Designing a minibinder for the Dictyoglomus ferric uptake regulatory protein

The target is the ferric uptake regulatory protein from Dictyoglomus.

Target sequence: MQRETRQRRLIMEILSNSMDHPDALTVFRRAQDRKAKVSIGTVYRTLELLVKEGKALKFYDANAIARYDAKTEFHHHLICKVCGKVQDLDASLFKSEHMVKEIEEKTHFKNIEYHLTIYGICEECAKAGN

Starting binder sequence: MKKFKVIYKFEDENGEEREEEYIASSPEEMEKVLDKAGEKLVPAAKSEVMQRFLQRVFEALLEVRDNYEEVDEDIVVEEGGNTLKIIPLN

In silico complex, binder last:
Amino acid sequence: MQRETRQRRLIMEILSNSMDHPDALTVFRRAQDRKAKVSIGTVYRTLELLVKEGKALKFYDANAIARYDAKTEFHHHLICKVCGKVQDLDASLFKSEHMVKEIEEKTHFKNIEYHLTIYGICEECAKAGN
Amino acid sequence: MKKFKVIYKFEDENGEEREEEYIASSPEEMEKVLDKAGEKLVPAAKSEVMQRFLQRVFEALLEVRDNYEEVDEDIVVEEGGNTLKIIPLN
Repeated sequence: MQRETRQRRLIMEILSNSMDHPDALTVFRRAQDRKAKVSIGTVYRTLELLVKEGKALKFYDANAIARYDAKTEFHHHLICKVCGKVQDLDASLFKSEHMVKEIEEKTHFKNIEYHLTIYGICEECAKAGN
Repeated sequence: MKKFKVIYKFEDENGEEREEEYIASSPEEMEKVLDKAGEKLVPAAKSEVMQRFLQRVFEALLEVRDNYEEVDEDIVVEEGGNTLKIIPLN
């Protein structure tokens, strides 16, 4: 119990201080850099639990590798298919009233929220001929 | 209580093909299999293919642990030349 609480706090601290939306291996390596004695299995289990509890977001990059984000406020991710760069997009900058209305009409759901993961080619990679 | 055979084949950090086999007789034993898989696969996780395999292995093992009495079919993960099988035995 106390060990799991410390491990959970450590992983959450690493995730909160990571602005690059790390994958589980990166979180594990960062924990090792802090000389923490956590297994990769504990890192995976903790990240998945944080996602289930709504304390972290999970999305997949262009190589289908899971990435994690401590920022759970409504926003979207823009991912470069070439270099893997991830950029946050404010939810207010990208809305589709037609999509939301159509979903509400067909499903009768209300208060629809969504988190988009948008794949493209970043300016740097496009300039390089991509 | 359900028992599972867990078999995974992978290319290790030296390029050698390895095969590991375990029997899990409880959700707690499935977690131990997961921890052992981490010990074997993390050193090999240098490529995107291997990183995806490691991820998919952990996702599958956790899914079985969390639904231990409900899993009645073989679970097969293939990623490149690497494979995982989780086979219900009873």

All structures and binding outcomes described here are predicted by computation, and none has been measured in a lab.

The first round makes the mutation D66->F in the binder's second helix, and predicted binding stays about the same. The aspartate has no stable contact with the target, while the phenylalanine rests against the target's R45 and L49. The binder's L54 and L62 also pick up contact with the target's Y44. The extra packing brings no clear benefit, so the starting design remains the baseline, the best design so far and the one on which the next mutation is made.

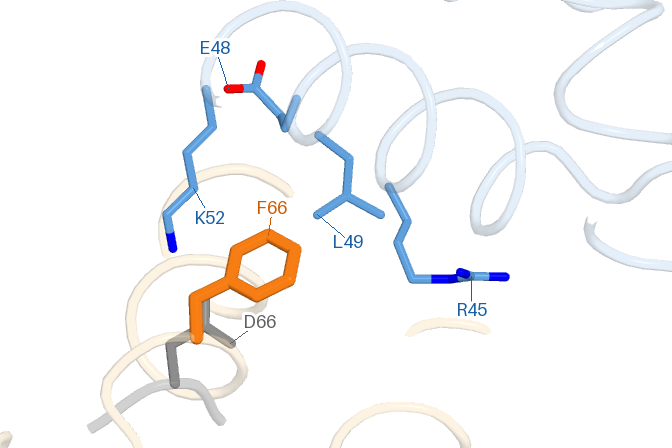
D66->F near the target's R45, E48, L49 and K52, with the old side chain in gray, the new one in orange and target residues in blue. Only one of the repeated predictions is pictured each time, with dashes for its possible hydrogen bonds; the text follows the consensus of the predictions, so the two can differ.

Round two tries R52->M, also in the second helix, and the variant is predicted to bind worse. The arginine donates a hydrogen bond to the backbone of the target's N63. Methionine cannot do this and lies against the target's A64 and I65 instead, while the binder's E48 loses its packing against N63. The new nonpolar contact apparently does not replace what arginine provides.

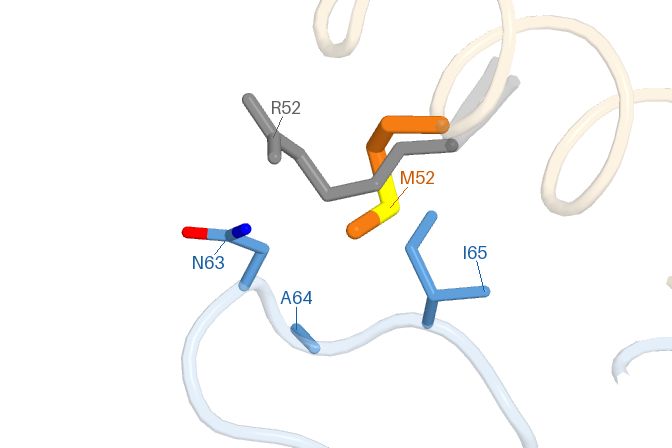
R52->M beside the target's N63, A64 and I65.

In round three, D35->N in the first helix weakens predicted binding. The aspartate forms a salt bridge with the target's R45. Asparagine has nearly the same shape but no charge, and it hydrogen bonds to the target's S39 instead. The binder's Q51 also slips off the target's L25. With so little change in size, the lost charge is the likeliest cause.

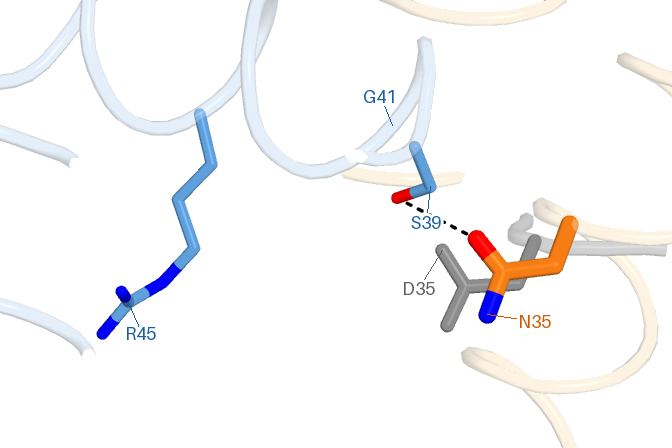
D35->N with the target's S39, G41 and R45.

Round four brings Q55->M to the second helix, and this design is predicted to bind far worse. The glutamine hydrogen bonds to the backbone of the target's A64 and A66 and packs against I65 and A66, all in a strand. With methionine, the binder cannot be placed reliably on the target, so there are no new contacts to interpret. Methionine is similar in length but lacks the amide, which suggests that the backbone bonds help hold the binder in position.

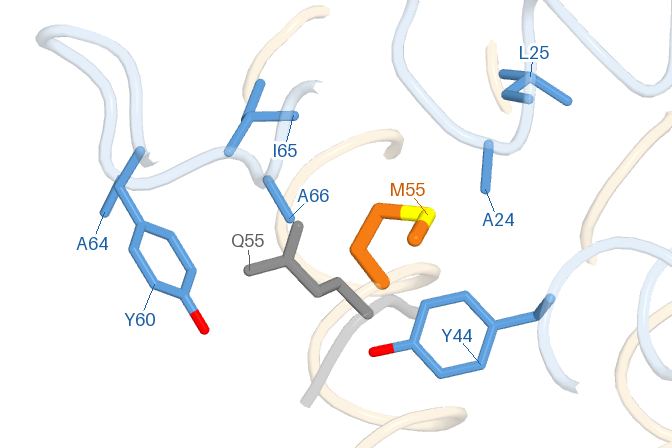
Q55->M among target residues including Y44, A64, I65 and A66.

Predicted binding is worse with E59->I, the second-helix mutation in round five. Glutamate pairs with the positive charge of the target's K58, whereas isoleucine finds no lasting partner. The binder's L54 and L62 gain packing against the target's Y44, but that seems too little to pay for the salt bridge.

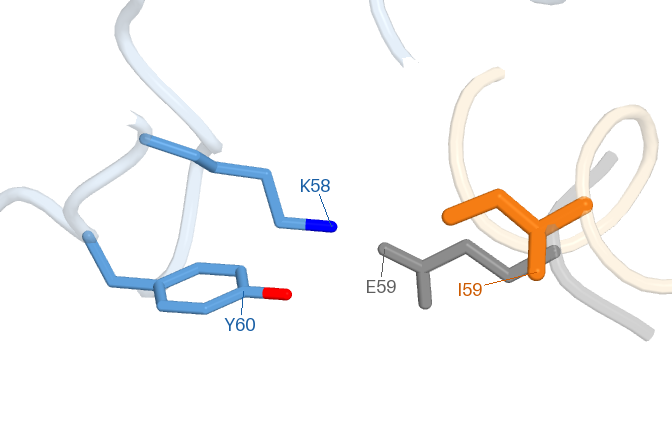
E59->I near the target's K58 and Y60.

Round six puts G38->W into the first helix, and the result is predicted to bind far worse. The glycine only grazes the target's I40, and the tryptophan variant yields no trustworthy model of the complex. A plausible reading is that the helix passes too close to the target here to fit a large ring. A position with little contact does not necessarily have room to spare.

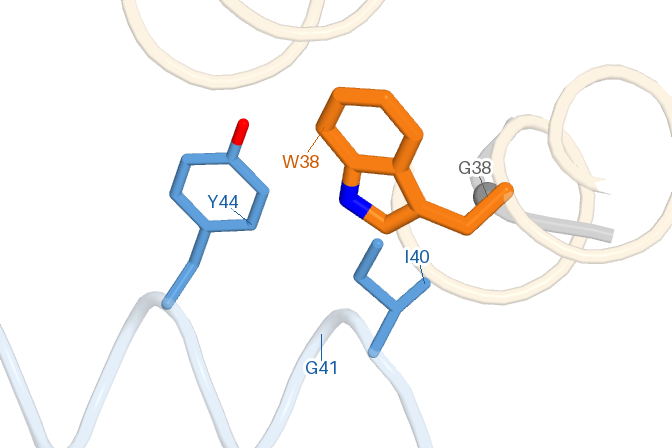
G38->W with the target's I40, G41 and Y44.

Round seven returns to position 59 with E59->R, which is predicted to bind far worse. The salt bridge to the target's K58 disappears, and the arginine merely brushes the target's Y44 and Y60, although the binder's L62 gains contact with Y44. Reversing the charge costs more than removing it with isoleucine, probably because it puts a positive group near the lysine.

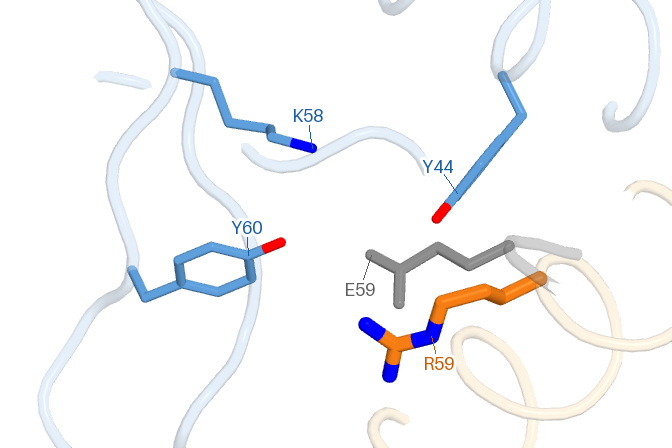
E59->R near the target's Y44, K58 and Y60.

With D35->A in round eight, the design is predicted to bind worse. Alanine gives up the salt bridge to the target's R45 and makes no consistent contact of its own, and the binder's L62 also loses its packing against that arginine. Asparagine and alanine both fall short here, which strengthens the case for a negative charge.

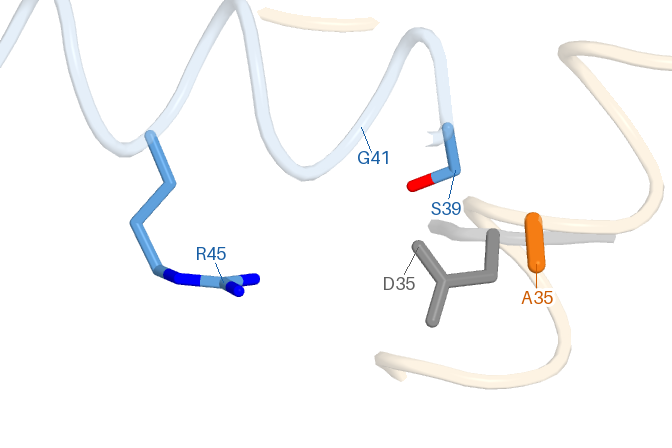
D35->A beside the target's S39, G41 and R45.

Round nine tests E31->D in the first helix and leaves predicted binding essentially unchanged. The glutamate hardly reaches the target's R45, while the aspartate forms a salt bridge with it. Elsewhere, the binder's L62 gains contact with the target's Y44, and its Q51 loses contact with the target's L25. The contacts do not make clear why the new bridge adds so little. The baseline is still the starting design.

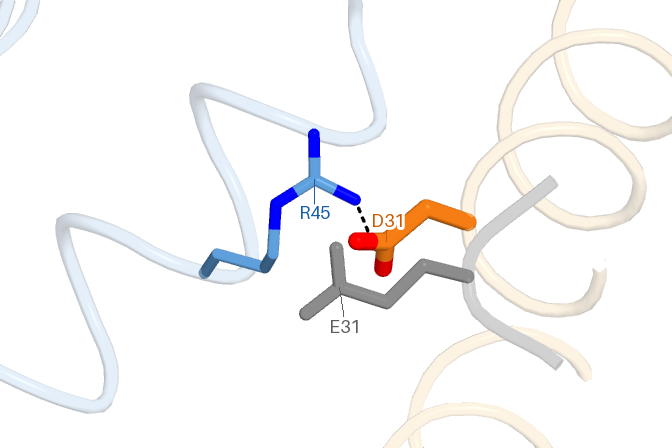
E31->D and the target's R45.

Round ten makes R52->D, and predicted binding is far worse. The arginine that bonds to the backbone of the target's N63 is gone, and no dependable bound arrangement emerges. Aspartate is short, negative and unable to donate that hydrogen bond. It also offers little of methionine's nonpolar surface, which may explain the larger loss.

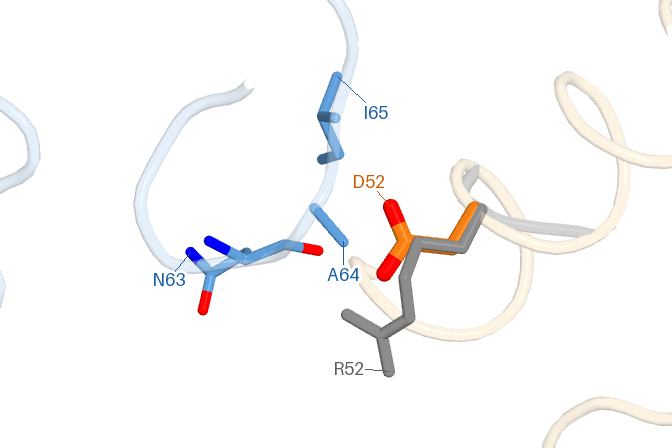
R52->D, with the variant laid onto the earlier design's pose, beside the target's N63, A64 and I65.

Round eleven makes E48->L in the binder's second helix, and the variant is predicted to bind better. The glutamate touches and hydrogen bonds to N63, in a target loop. Leucine gives up the bond but packs against both N63 and the target's I65, and the binder's R52 now leans on I65 too. Covering this nonpolar side chain is probably worth more than a hydrogen bond that water could also supply. This design becomes the baseline.

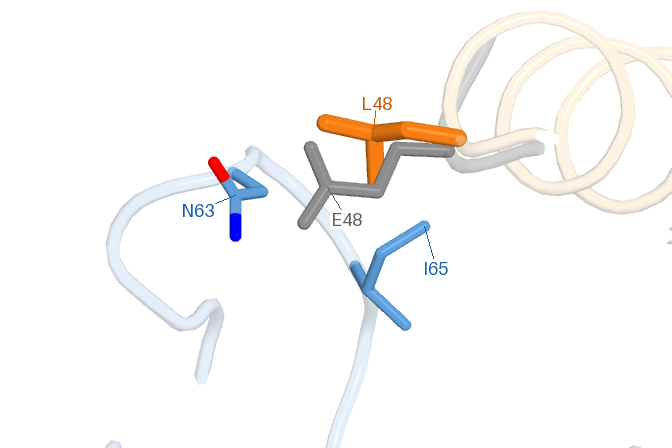
The binder's E48->L with the target's N63 and I65.

In round twelve, Q51->W in the second helix makes no real difference to predicted binding. Glutamine rests on the target's L25, and tryptophan keeps that contact while spreading onto the target's D23 and I65. The binder's L62 gains contact with the target's Y44, but its F58 comes away from the target's G41. The gains and losses may cancel, and the baseline keeps Q51.

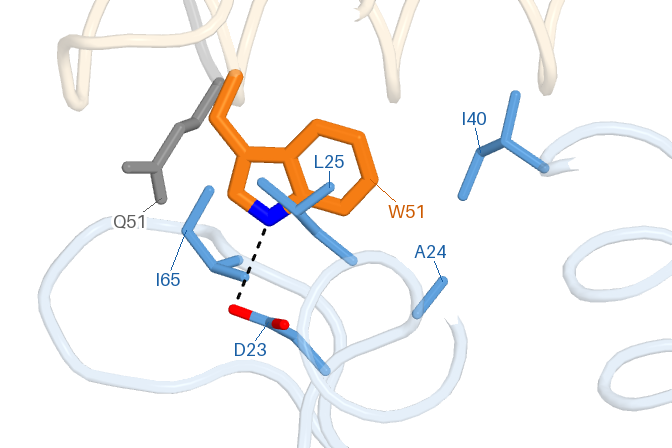
Q51->W among target residues including D23, L25 and I65.

The design in round thirteen carries R52->E and is predicted to bind worse. In this baseline the arginine packs against the target's I65, while glutamate only skims N63, A64 and I65. The binder's F58 again loses the target's G41. Methionine, aspartate and glutamate all trail arginine, suggesting that this spot suits its combination of reach, positive charge and hydrogen bond donors.

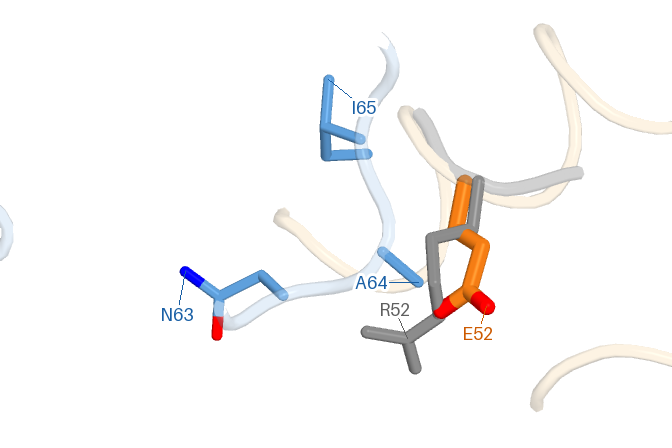
R52->E beside the target's N63, A64 and I65.

Round fourteen introduces L34->Q in the first helix, and predicted binding improves. Leucine sits against the target's G41, whereas glutamine hydrogen bonds to the target's R45. The binder's E31 now forms a salt bridge with the same arginine, and its L62 packs against the target's Y44. An amide that can accept a hydrogen bond seems a better neighbor for R45 than a hydrocarbon. Q34 joins L48 in the baseline.

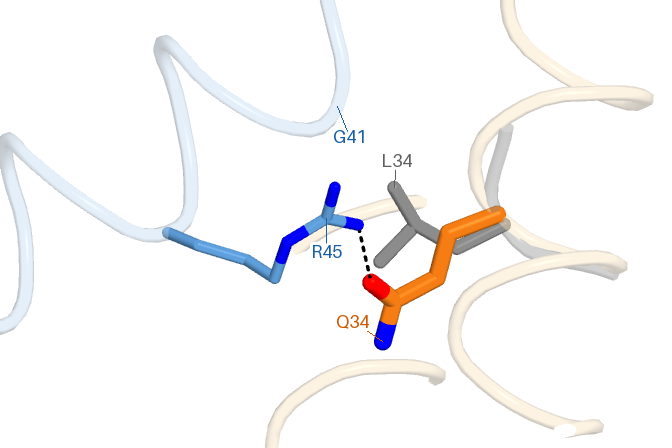
L34->Q with the target's G41 and R45.

With F58->M in the second helix, the design in round fifteen is predicted to bind better. Phenylalanine contacts I40, G41 and Y44 on a target helix, and methionine keeps only Y44. The binder's Q55 gains packing against Y44, while its L62 loses that contact and its R65 stops packing against the target's R45. The binder's E59 also ends up near the target's E48, a like charge. These contacts do not readily explain the gain, though a slimmer, flexible side chain may let the helices settle together more comfortably. M58 is carried forward.

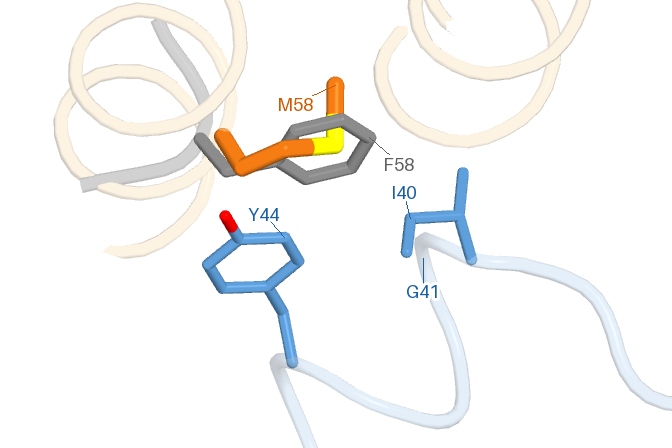
F58->M beside the target's I40, G41 and Y44.

Round sixteen tries Q55->W, which is predicted to bind worse. Tryptophan packs broadly against the target's A24, L25, I40, Y44 and I65, but glutamine's hydrogen bonds to the backbone of A64 and A66 are lost. The binder's E59 moves clear of the target's E48, yet also loses its salt bridge to the target's K58 and a hydrogen bond to Y60. Added packing by the binder's Q34 and L62 does not make up the difference. As with methionine at this position, nonpolar surface appears to be a poor substitute for a well-placed amide, and Q55 stays.

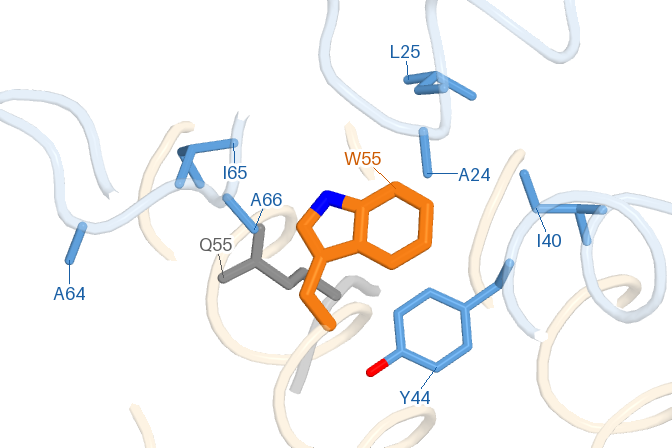
Q55->W among target residues including L25, Y44, A64, I65 and A66.

In round seventeen, E31->Q is predicted to bind about as well as the baseline. Glutamate both packs against the target's R45 and forms a salt bridge with it, and glutamine retains just the packing. Together with the aspartate result, this suggests that a salt bridge from position 31 matters little, perhaps because the binder's D35 already pairs with R45. The baseline keeps E31.

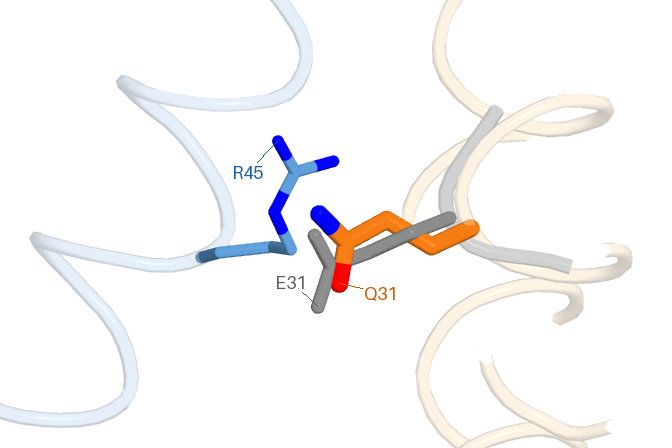
E31->Q and the target's R45.

The best design overall is the one from round fifteen, combining L34->Q, E48->L and F58->M. It is predicted to bind far better than the start, and its interface is modeled with confidence.

Final binder sequence: MKKFKVIYKFEDENGEEREEEYIASSPEEMEKVQDKAGEKLVPAAKSLVMQRFLQRVMEALLEVRDNYEEVDEDIVVEEGGNTLKIIPLN

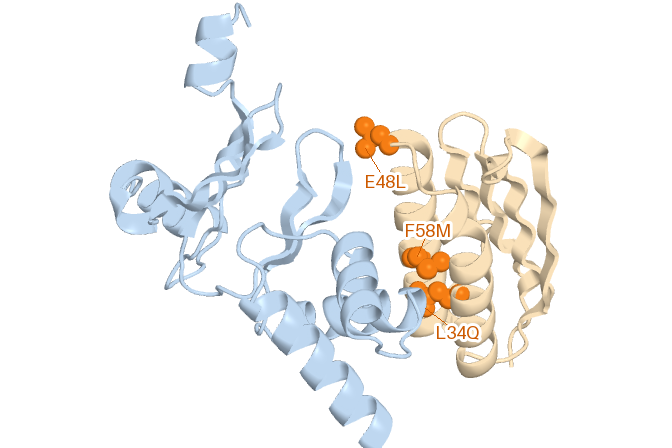
The whole final complex, with the target in pale blue, the binder in pale orange and the side chains that differ from the start as orange spheres.

For this target, the predictions favor a binder with well-placed polar anchors. On the binder's second helix, that means glutamine at 55 to bond with the backbone of the target's A64 and A66, arginine at 52 to reach the backbone of the target's N63, and glutamate at 59 to meet the target's K58 and Y60. On the first helix, it means aspartate at 35 and glutamine at 34, both facing the target's R45. Position 31 is more forgiving, accepting glutamate, aspartate or glutamine.

Around those anchors, the predictions favor medium-sized nonpolar side chains: leucine at 48 against the target's N63 and I65, and methionine at 58 against its Y44. The binder's V42 and L54 cover the target's L25, and its L62 rests on the target's R45 and E48, though no mutation tests these positions. The changes to avoid are removing the negative charge at 35 or 59, reversing the charge at 52 or 59, trading the backbone hydrogen bonds for nonpolar contact, and putting a bulky residue in place of G38. Large aromatics at 51 and 66 add contact without improving predicted binding, so matching the target's local chemistry appears to count for more than covering more of its surface.